Shaping a nanobody against Synergistales phosphomannomutase

How does a protein grip a surface crowded with charges? This site on phosphomannomutase from Synergistales is largely helical, and it mixes glutamates, aspartates and lysines with small nonpolar patches and aromatic rings. Charged groups are comfortable in water, so a binder that covers them has to make up for the water it displaces. The binder here is a nanobody (VHH), a single antibody domain with three variable loops, CDR1 to CDR3.

The target sequence is: MLSDIPVYYSTAETRVPCSEETKFEVIEKIKESALKDFDAITVDGVRILYPRGWGLVRASNTQPVLVARAEGKTQKDLEEYAADLKYRMMKAGVEDFDWEY

The starting nanobody is: QVQLVETGGGSVQAGDSLTLSCAASERLSRIALLGWYRQVPGKEREPVAALLVFSGRTNYADSVEGRFTISRDNAKNTMYLRMSSLKPEDTAVYYCAAIALSGRGRLRTYWGQGTQVTVSS

Co-folded model of the target and the binder:
């Protein structure tokens, strides 16, 4: 029996419009940006490894969208990591969006 | 709701400096990111500079790195963009933005109305 499961703070999976023609190029730009500042797992999209959480973005295989999510150990961590990932997405050409929860 | 208000825009010559200011109509709680964006007519709004409030980390567009500096004065609840070595291609409407908690405890993006910066050669 599990006595405790750590509570992490997260966004919901958020779908963000991105054209079929550009979505993989956008992912590559985000990978490049992230790797300058953080470790990242790049097998399927990019998972940015923040000090106390992570941010994930990948291109959908079936729809013209990116799929993104962020987690943090505290609410403040989540807020910063979600904001950082969104900024990198917009820098790569993604239009403004609001996170879902 | 909170409104962001930019000031300090105007017309200058290439090589000049200009500082933009951004203030909120009321205090935002728990700001995660403060940013400056710009837009040239007919193009999408693009990020220029960002400040991650908790860590203090900054990030800049490649085209402005080394020339622009984002900063915040916590006492005045005001954000700044100091722009130096201005070029004609920096001509745009500049918007400030904040990603902060709303009254419902969710991250929202708050936008200013924009201020024009025009750089003549």
């Amino acid at each position: 029996m599990l006595s405790d499961i750590p509570v992490y703070y997260s966004t919901a999976e958020t779908r963000v419009p991105c054209s079929e023609e550009t979505k993989f190029e956008v992912i590559e730009k985000i990978k490049e940006s992230a790797l300058k500042d953080f470790d990242a797992i790049t097998v399927d999209g990019v998972r940015i490894l923040y000090p106390r959480g992570w941010g994930l973005v990948r291109a959908s295989n079936t729809q013209p969208v990116l799929v993104a999510r962020a987690e943090g150990k505290t609410q403040k961590d989540l807020e910063e990591y979600a904001a950082d990932l969104k900024y990198r997405m917009m820098k790569a050409g993604v239009e403004d969006f609001d996170w879902e929860y | 709701q909170v409104q962001l208000v930019e000031t300090g825009g105007g017309s200058v010559q290439a090589g000049d400096s200009l500082t933009l200011s951004c203030a909120a109509s009321e205090r935002l709680s728990r700001i995660a990111l403060l940013g400056w964006y710009r837009q040239v007519p007919g193009k999408e709004r693009e990020p220029v500079a960002a400040l991650l409030v908790f860590s203090g980390r900054t990030n800049y567009a490649d085209s402005v790195e080394g020339r622009f500096t984002i900063s915040r004065d916590n006492a005045k609840n005001t954000m700044y963009l100091r722009m130096s070595s201005l070029k004609p291609e920096d001509t745009a409407v500049y918007y400030c933005a904040a990603i902060a908690l709303s009254g419902r405890g969710r991250l929202r993006t708050y936008w200013g109305q924009g201020t024009q910066v025009t750089v003549s050669s």

Every structure and effect on binding below is a computed estimate, and none has been measured. Residues are numbered sequentially along each chain, without an antibody numbering scheme. All mutations are in the binder, and each candidate is made from and compared with the current lead, initially the starting nanobody.

Say we engineer F54E into the binder. Should we expect a gain, a loss, or no real change in binding?

Prediction: No real change. In CDR2, F54 lies against target K76 and E80 and has a backbone hydrogen bond to E80. Glutamate only grazes both, and binder N59 loses its hydrogen bond to target Y87. The contacts do not explain why this costs so little, but the ring appears dispensable. The current lead stays.

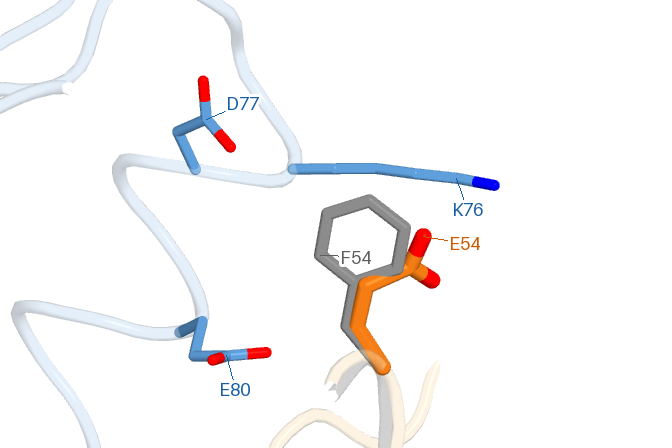
F54E is shown with the old side chain in gray, the new one in orange, and target K76, D77 and E80 in blue. Dashes in these pictures mark polar contacts in a single prediction; the description keeps to bonds found in a majority of the models.

What does S55K do to the modelled affinity for the target?

Prediction: It reduces it sharply. The small CDR2 serine hydrogen-bonds to target E80 through both backbone and side chain. With lysine, the binder has no reliable placement. A positive charge might seem a natural partner for E80, but the long side chain probably cannot reproduce serine's close fit.

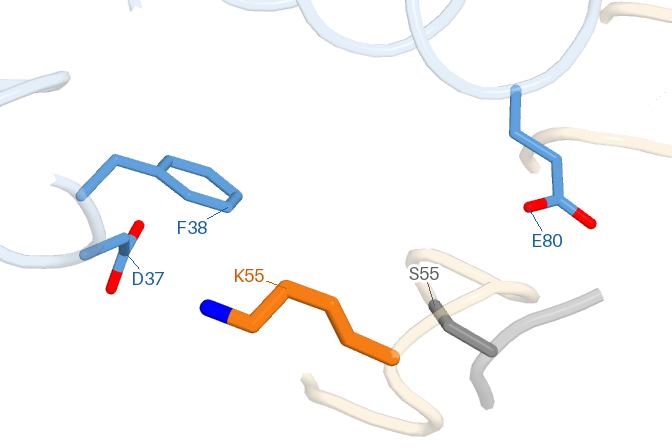
S55K is shown with target D37, F38 and E80.

Is the interaction with the target likely to be reinforced by N59P?

Prediction: No, it is likely left as is. N59 in CDR2 rests on target Y87 and hydrogen-bonds to Y87 and K91. Proline keeps the contact with Y87 but gives up the bonds. Meanwhile, binder R57 gains a salt bridge to target D84 and approaches the like charge of target R88. These changes may roughly cancel, and the mutation is not kept.

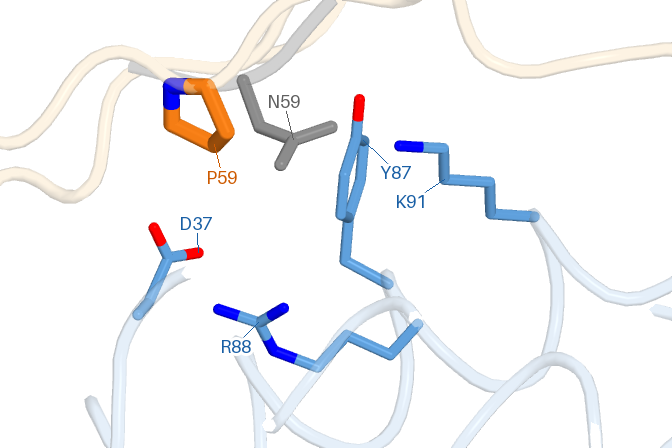
N59P is shown with target D37, Y87, R88 and K91.

Is the nanobody expected to bind better with A32I?

Prediction: No, far worse. A32 in CDR1 sets its methyl group against target E79, and the isoleucine candidate cannot be positioned with confidence. A bulky, branched side chain may simply lack room so close to the helix.

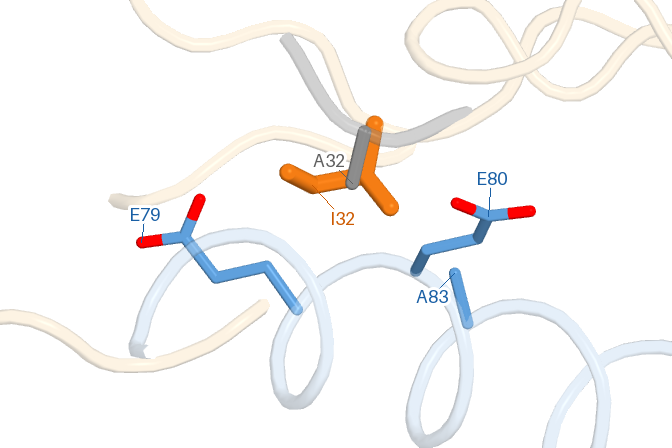
A32I is shown with target E79, E80 and A83.

Could L52D/F54Y give the binder a tighter predicted hold?

Prediction: No, a much looser one. In CDR2, L52 covers target E80 and D84, while F54 meets target K76 and E80. No dependable complex emerges for the pair. Aspartate would plausibly be repelled by the two acids, though its effect cannot be separated from that of the tyrosine.

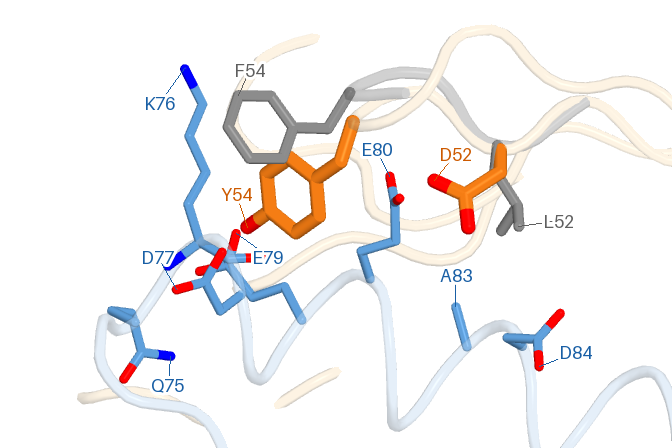
L52D/F54Y is laid onto the earlier design's pose, with target residues including K76, E80 and D84.

Say we introduce L52E/L107I. Is the computed result a gain, a loss, or no real change?

Prediction: A large loss. Again an acid replaces the leucine facing target E80 and D84, while L107 in CDR3, which touches target E79, changes its branching. The binding arrangement becomes uncertain. Charge repulsion at position 52 is a reasonable suspect, but L107I may contribute too.

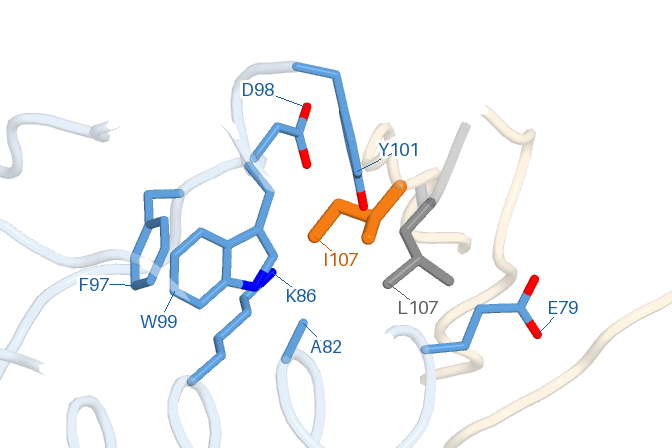
L107I is laid onto the earlier design's pose, with target residues including E79, A82 and K86.

Please excuse the basic question, but what does F54L do to predicted affinity?

Prediction: It raises it. Leucine preserves the contacts with target K76 and E80 and the backbone hydrogen bond to E80, although binder N59 loses its bond to target Y87. No new contact explains the gain, so perhaps the smaller side chain just settles more easily against the helix. This candidate becomes the current lead.

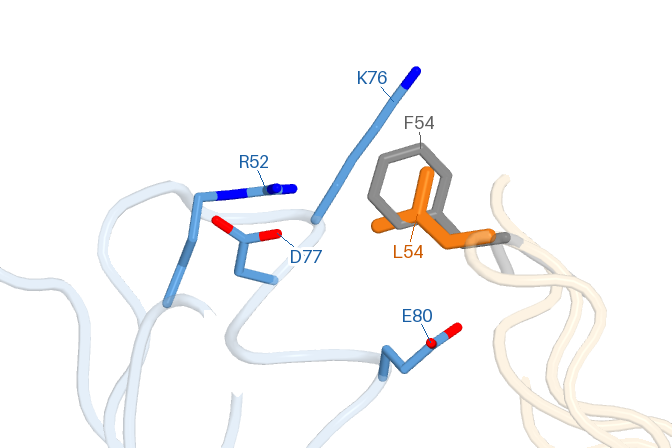
F54L is shown with target R52, K76, D77 and E80.

Is A32S/N59R likely to reinforce the interaction?

Prediction: No, it is likely to undermine it badly. In the current lead, A32 touches target E79, and N59 lies on target Y87 and hydrogen-bonds to K91. The candidate has no trustworthy bound structure. Serine adds polarity to a close contact and arginine brings bulk and positive charge near a lysine, so either could be responsible.

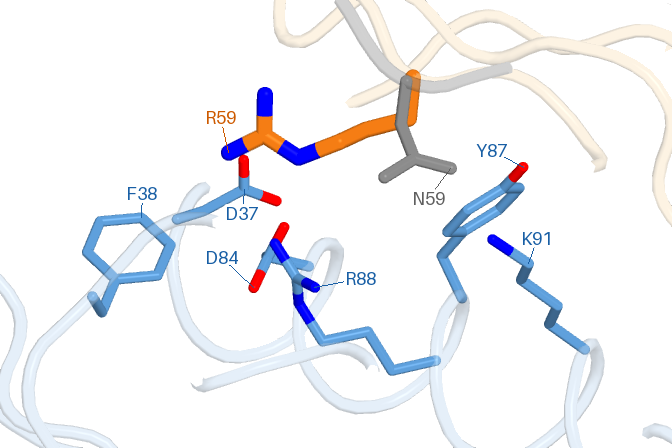
N59R is shown with target residues including Y87, R88 and K91.

Does the modelled binder bind better with L52S?

Prediction: No, worse. Serine scarcely reaches target E80 and D84, which leucine covers, and binder L54 also loses its contact with target K76. This suggests that leucine's bulk both fills space against the helix and supports the neighbouring part of CDR2.

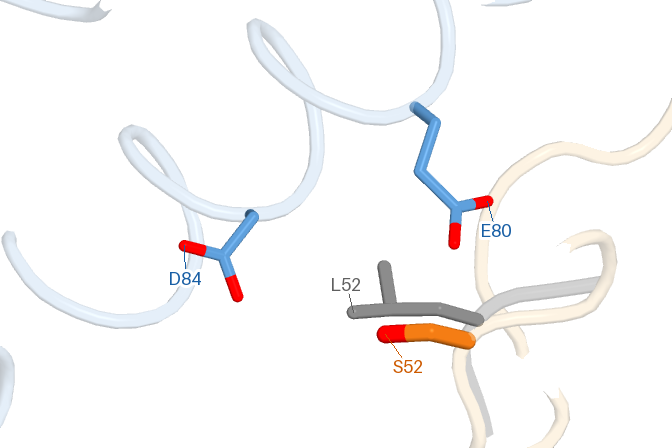
L52S is shown with target E80 and D84.

Could L52K tighten the computed hold on the target?

Prediction: No, it loosens it greatly. Lysine still lies along target E80 and D84 and even forms a salt bridge with D84, but it also comes near the positive target R88. Elsewhere, binder L33, N59 and R106 lose interactions with target Y87, K91 and Y101, respectively. The salt bridge apparently cannot repay the repulsion and the wider disturbance.

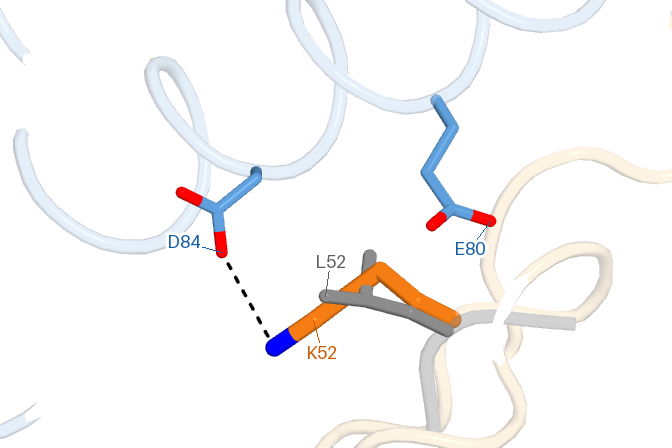
L52K is shown with target E80 and D84.

Say we engineer V53T into the binder. Do we expect a gain, a loss, or no real change?

Prediction: A gain. Threonine has nearly the shape of valine, with a hydroxyl in place of a methyl, and either one only brushes target E80 from CDR2. The contacts shift in CDR1 instead, where S29 gains a backbone hydrogen bond to target K76 and R30 loses its salt bridge to target E79. The benefit may be indirect, as that exchange does not clearly explain it. The current lead now carries V53T/F54L.

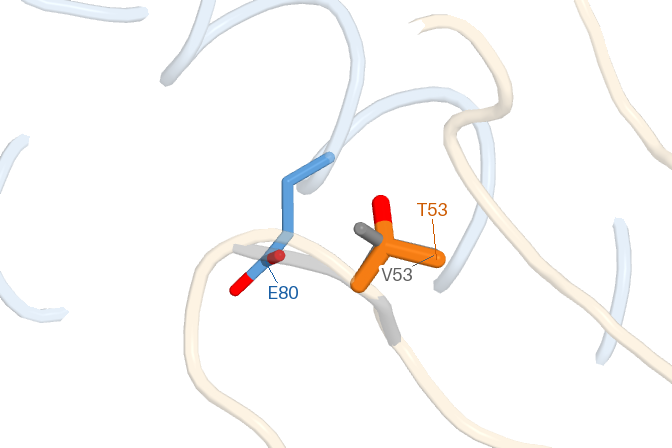
V53T is shown with target E80.

What does L54F, which restores the starting residue, do to modelled affinity?

Prediction: It reduces it greatly. Phenylalanine makes the same contacts with target K76 and E80 as leucine, but the backbone bond from binder S29 to target K76 disappears. The ring may be harder to accommodate beside T53, which would explain why this loss exceeds the earlier gain from F54L.

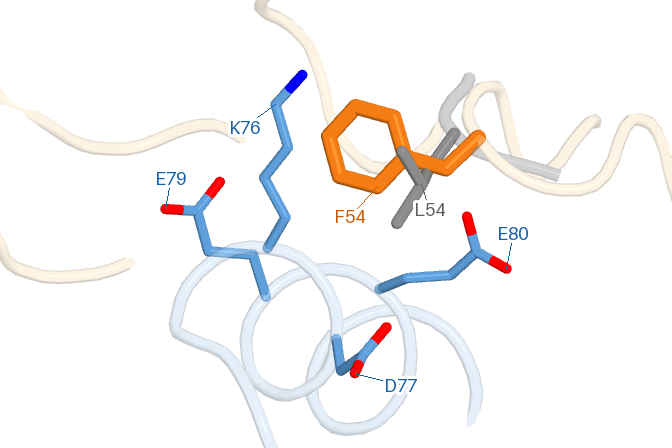
L54F is shown with target K76, D77, E79 and E80.

Is the interaction likely to be reinforced by L52N?

Prediction: No, it is likely much weakened. Asparagine is close to leucine in size and has no charge, yet the binder finds no convincing placement. Taken with serine and lysine, this suggests that position 52 needs nonpolar bulk. Even acids such as target E80 and D84 have carbon segments on which leucine can rest.

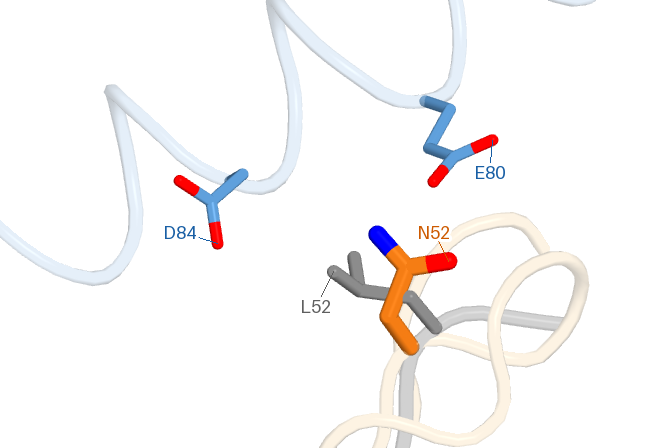
L52N is shown with target E80 and D84.

Is binding expected to be better with S55D?

Prediction: No, far worse. Serine's hydrogen bonds to target E80 vanish, leaving one negative charge beside another. Aspartate's side chain normally cannot donate a hydrogen bond. Since lysine also fares poorly here, a small neutral donor appears to be what suits E80.

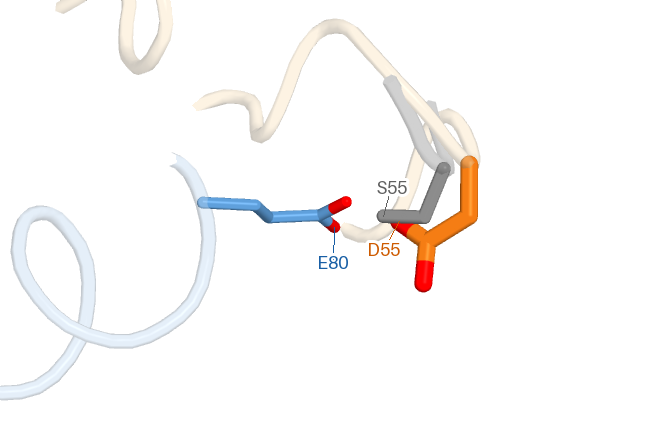
S55D is shown with target E80.

Could A50F/L54R give a tighter hold in the modelled complex?

Prediction: No, a far looser one. F50 in CDR2 touches target Y87, as alanine does. R54 keeps contact with target K76 and E80 and forms salt bridges to D77 and E80, but it sits near the target's positive R52. Binder positions 54 and 55 both lose their backbone bonds to target E80, and N59 no longer rests on target Y87. Either enlarged side chain could be displacing the loop.

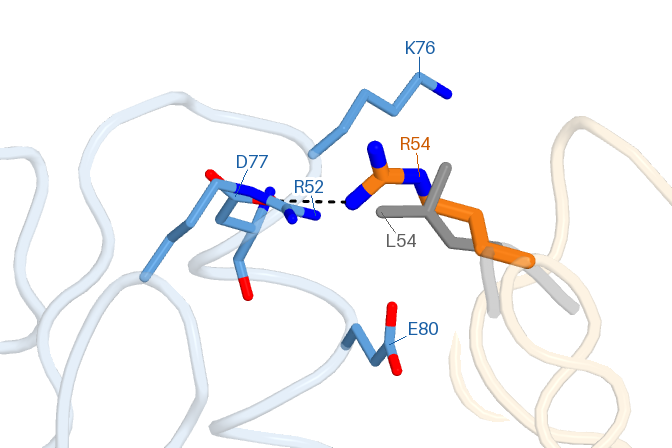
L54R is shown with target R52, K76, D77 and E80.

Say we try A32I again, now alongside V53T/F54L. Is a gain, a loss, or no real change expected?

Prediction: A large loss. Alanine still sits against target E79 in the current lead, and isoleucine again leaves the complex unresolved. If crowding is the cause, the changes in CDR2 have not relieved it.

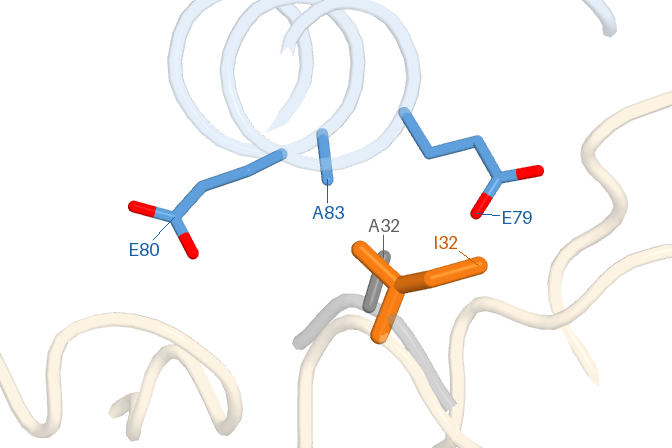
A32I is shown with target E79, E80 and A83.

What does A32P/R57I do to computed affinity?

Prediction: It raises it. Proline keeps the contact with target E79, and isoleucine in CDR2 takes over arginine's contact with target F38. Binder N59 gains hydrogen bonds to target D37 and Y87, and framework E65 gains a salt bridge to target K36. In exchange, binder S29 and T109 lose their bonds to target K76 and K86, and L54 no longer presses against target E80.

Compact proline may steady CDR1, and isoleucine may be a better nonpolar partner for the aromatic ring, but neither mutation is tested alone. Both are carried into the current lead.

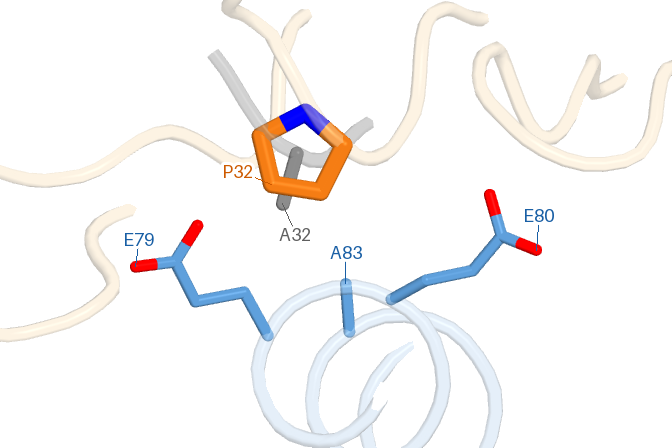
A32P is shown with target E79, E80 and A83.

Is L33S likely to reinforce the interaction with the target?

Prediction: No, it is likely to undermine it severely. L33 in CDR1 covers target A83 and Y87, whereas serine hardly reaches A83. Target Y87 also loses its contact with binder I99 and its hydrogen bond with N59, and binder L54 shifts from target K76 to E80. Framework Y37 gains contact with target M90, but framework E44 nears the like charge of target E95. Leucine seems to anchor a hydrophobic cluster around Y87.

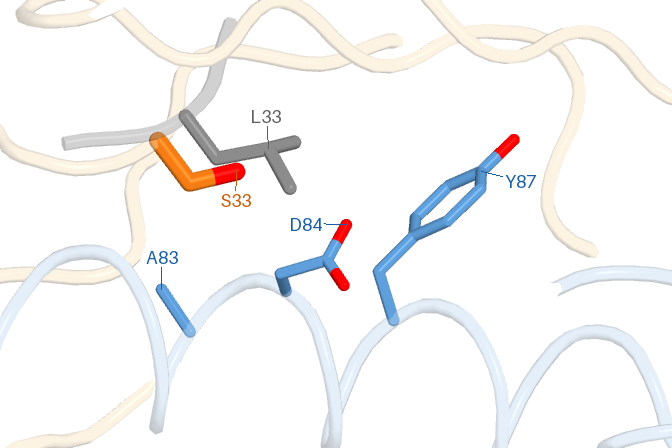
L33S is shown with target A83, D84 and Y87.

Is the binder predicted to bind better with R104S?

Prediction: No, about the same. Neither arginine nor serine at this CDR3 position makes a lasting contact with the target, which probably explains why removing so much bulk and charge matters little. The mutation is not kept.

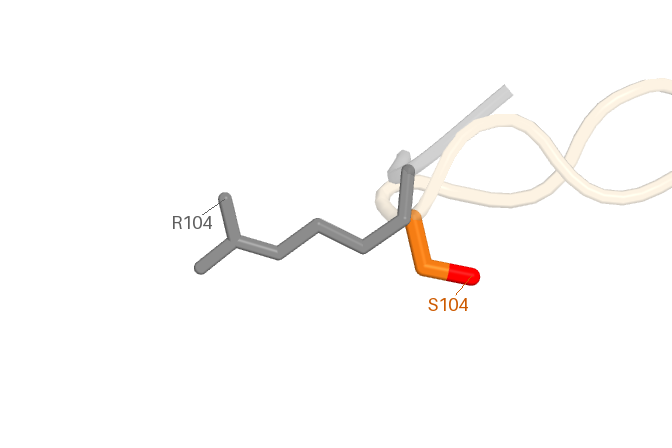
R104S is shown, with no target residue close enough to be drawn.

The best design overall carries A32P/V53T/F54L/R57I. It is predicted to bind far better than the starting nanobody, and its interface is modelled with confidence.

Its sequence is: QVQLVETGGGSVQAGDSLTLSCAASERLSRIPLLGWYRQVPGKEREPVAALLTLSGITNYADSVEGRFTISRDNAKNTMYLRMSSLKPEDTAVYYCAAIALSGRGRLRTYWGQGTQVTVSS

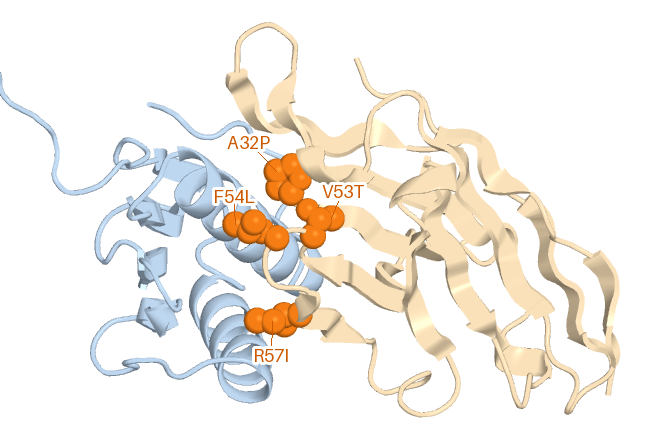
The whole final complex is shown with the target in pale blue, the binder in pale orange, and the side chains that differ from the start as orange spheres.

What, then, does this target want from a binder? Despite its charged surface, the predictions favor moderately sized nonpolar side chains at the centre of the interface. Binder L33 covers target A83 and Y87, with P47, A50 and I99 also gathered around that tyrosine. Binder L52 lies across target E80 and D84 and outperforms every replacement tried. At position 54, beside target K76, leucine is favored over phenylalanine.

Around this core, the predictions favor a small hydrogen-bond donor, S55, facing target E80, and threonine at position 53. They also favor compact P32 against target E79 together with I57 against target F38, supported only as a pair. Binder N59 bonds to target D37, Y87 and K91 in the final model, although proline is tolerated there in the starting design. Salt bridges join binder D62 and E65 to target K36 and binder R108 to target D98, but their value is untested.

The predictions argue against isoleucine at position 32, shrinking L33 or L52 to serine, polar or charged residues at 52, and either charge at 55. Answering the central acids with lysine or arginine brings no predicted improvement in these candidates, even when salt bridges form. A close nonpolar fit that preserves the hydrogen bonds to target E80 is the favored approach.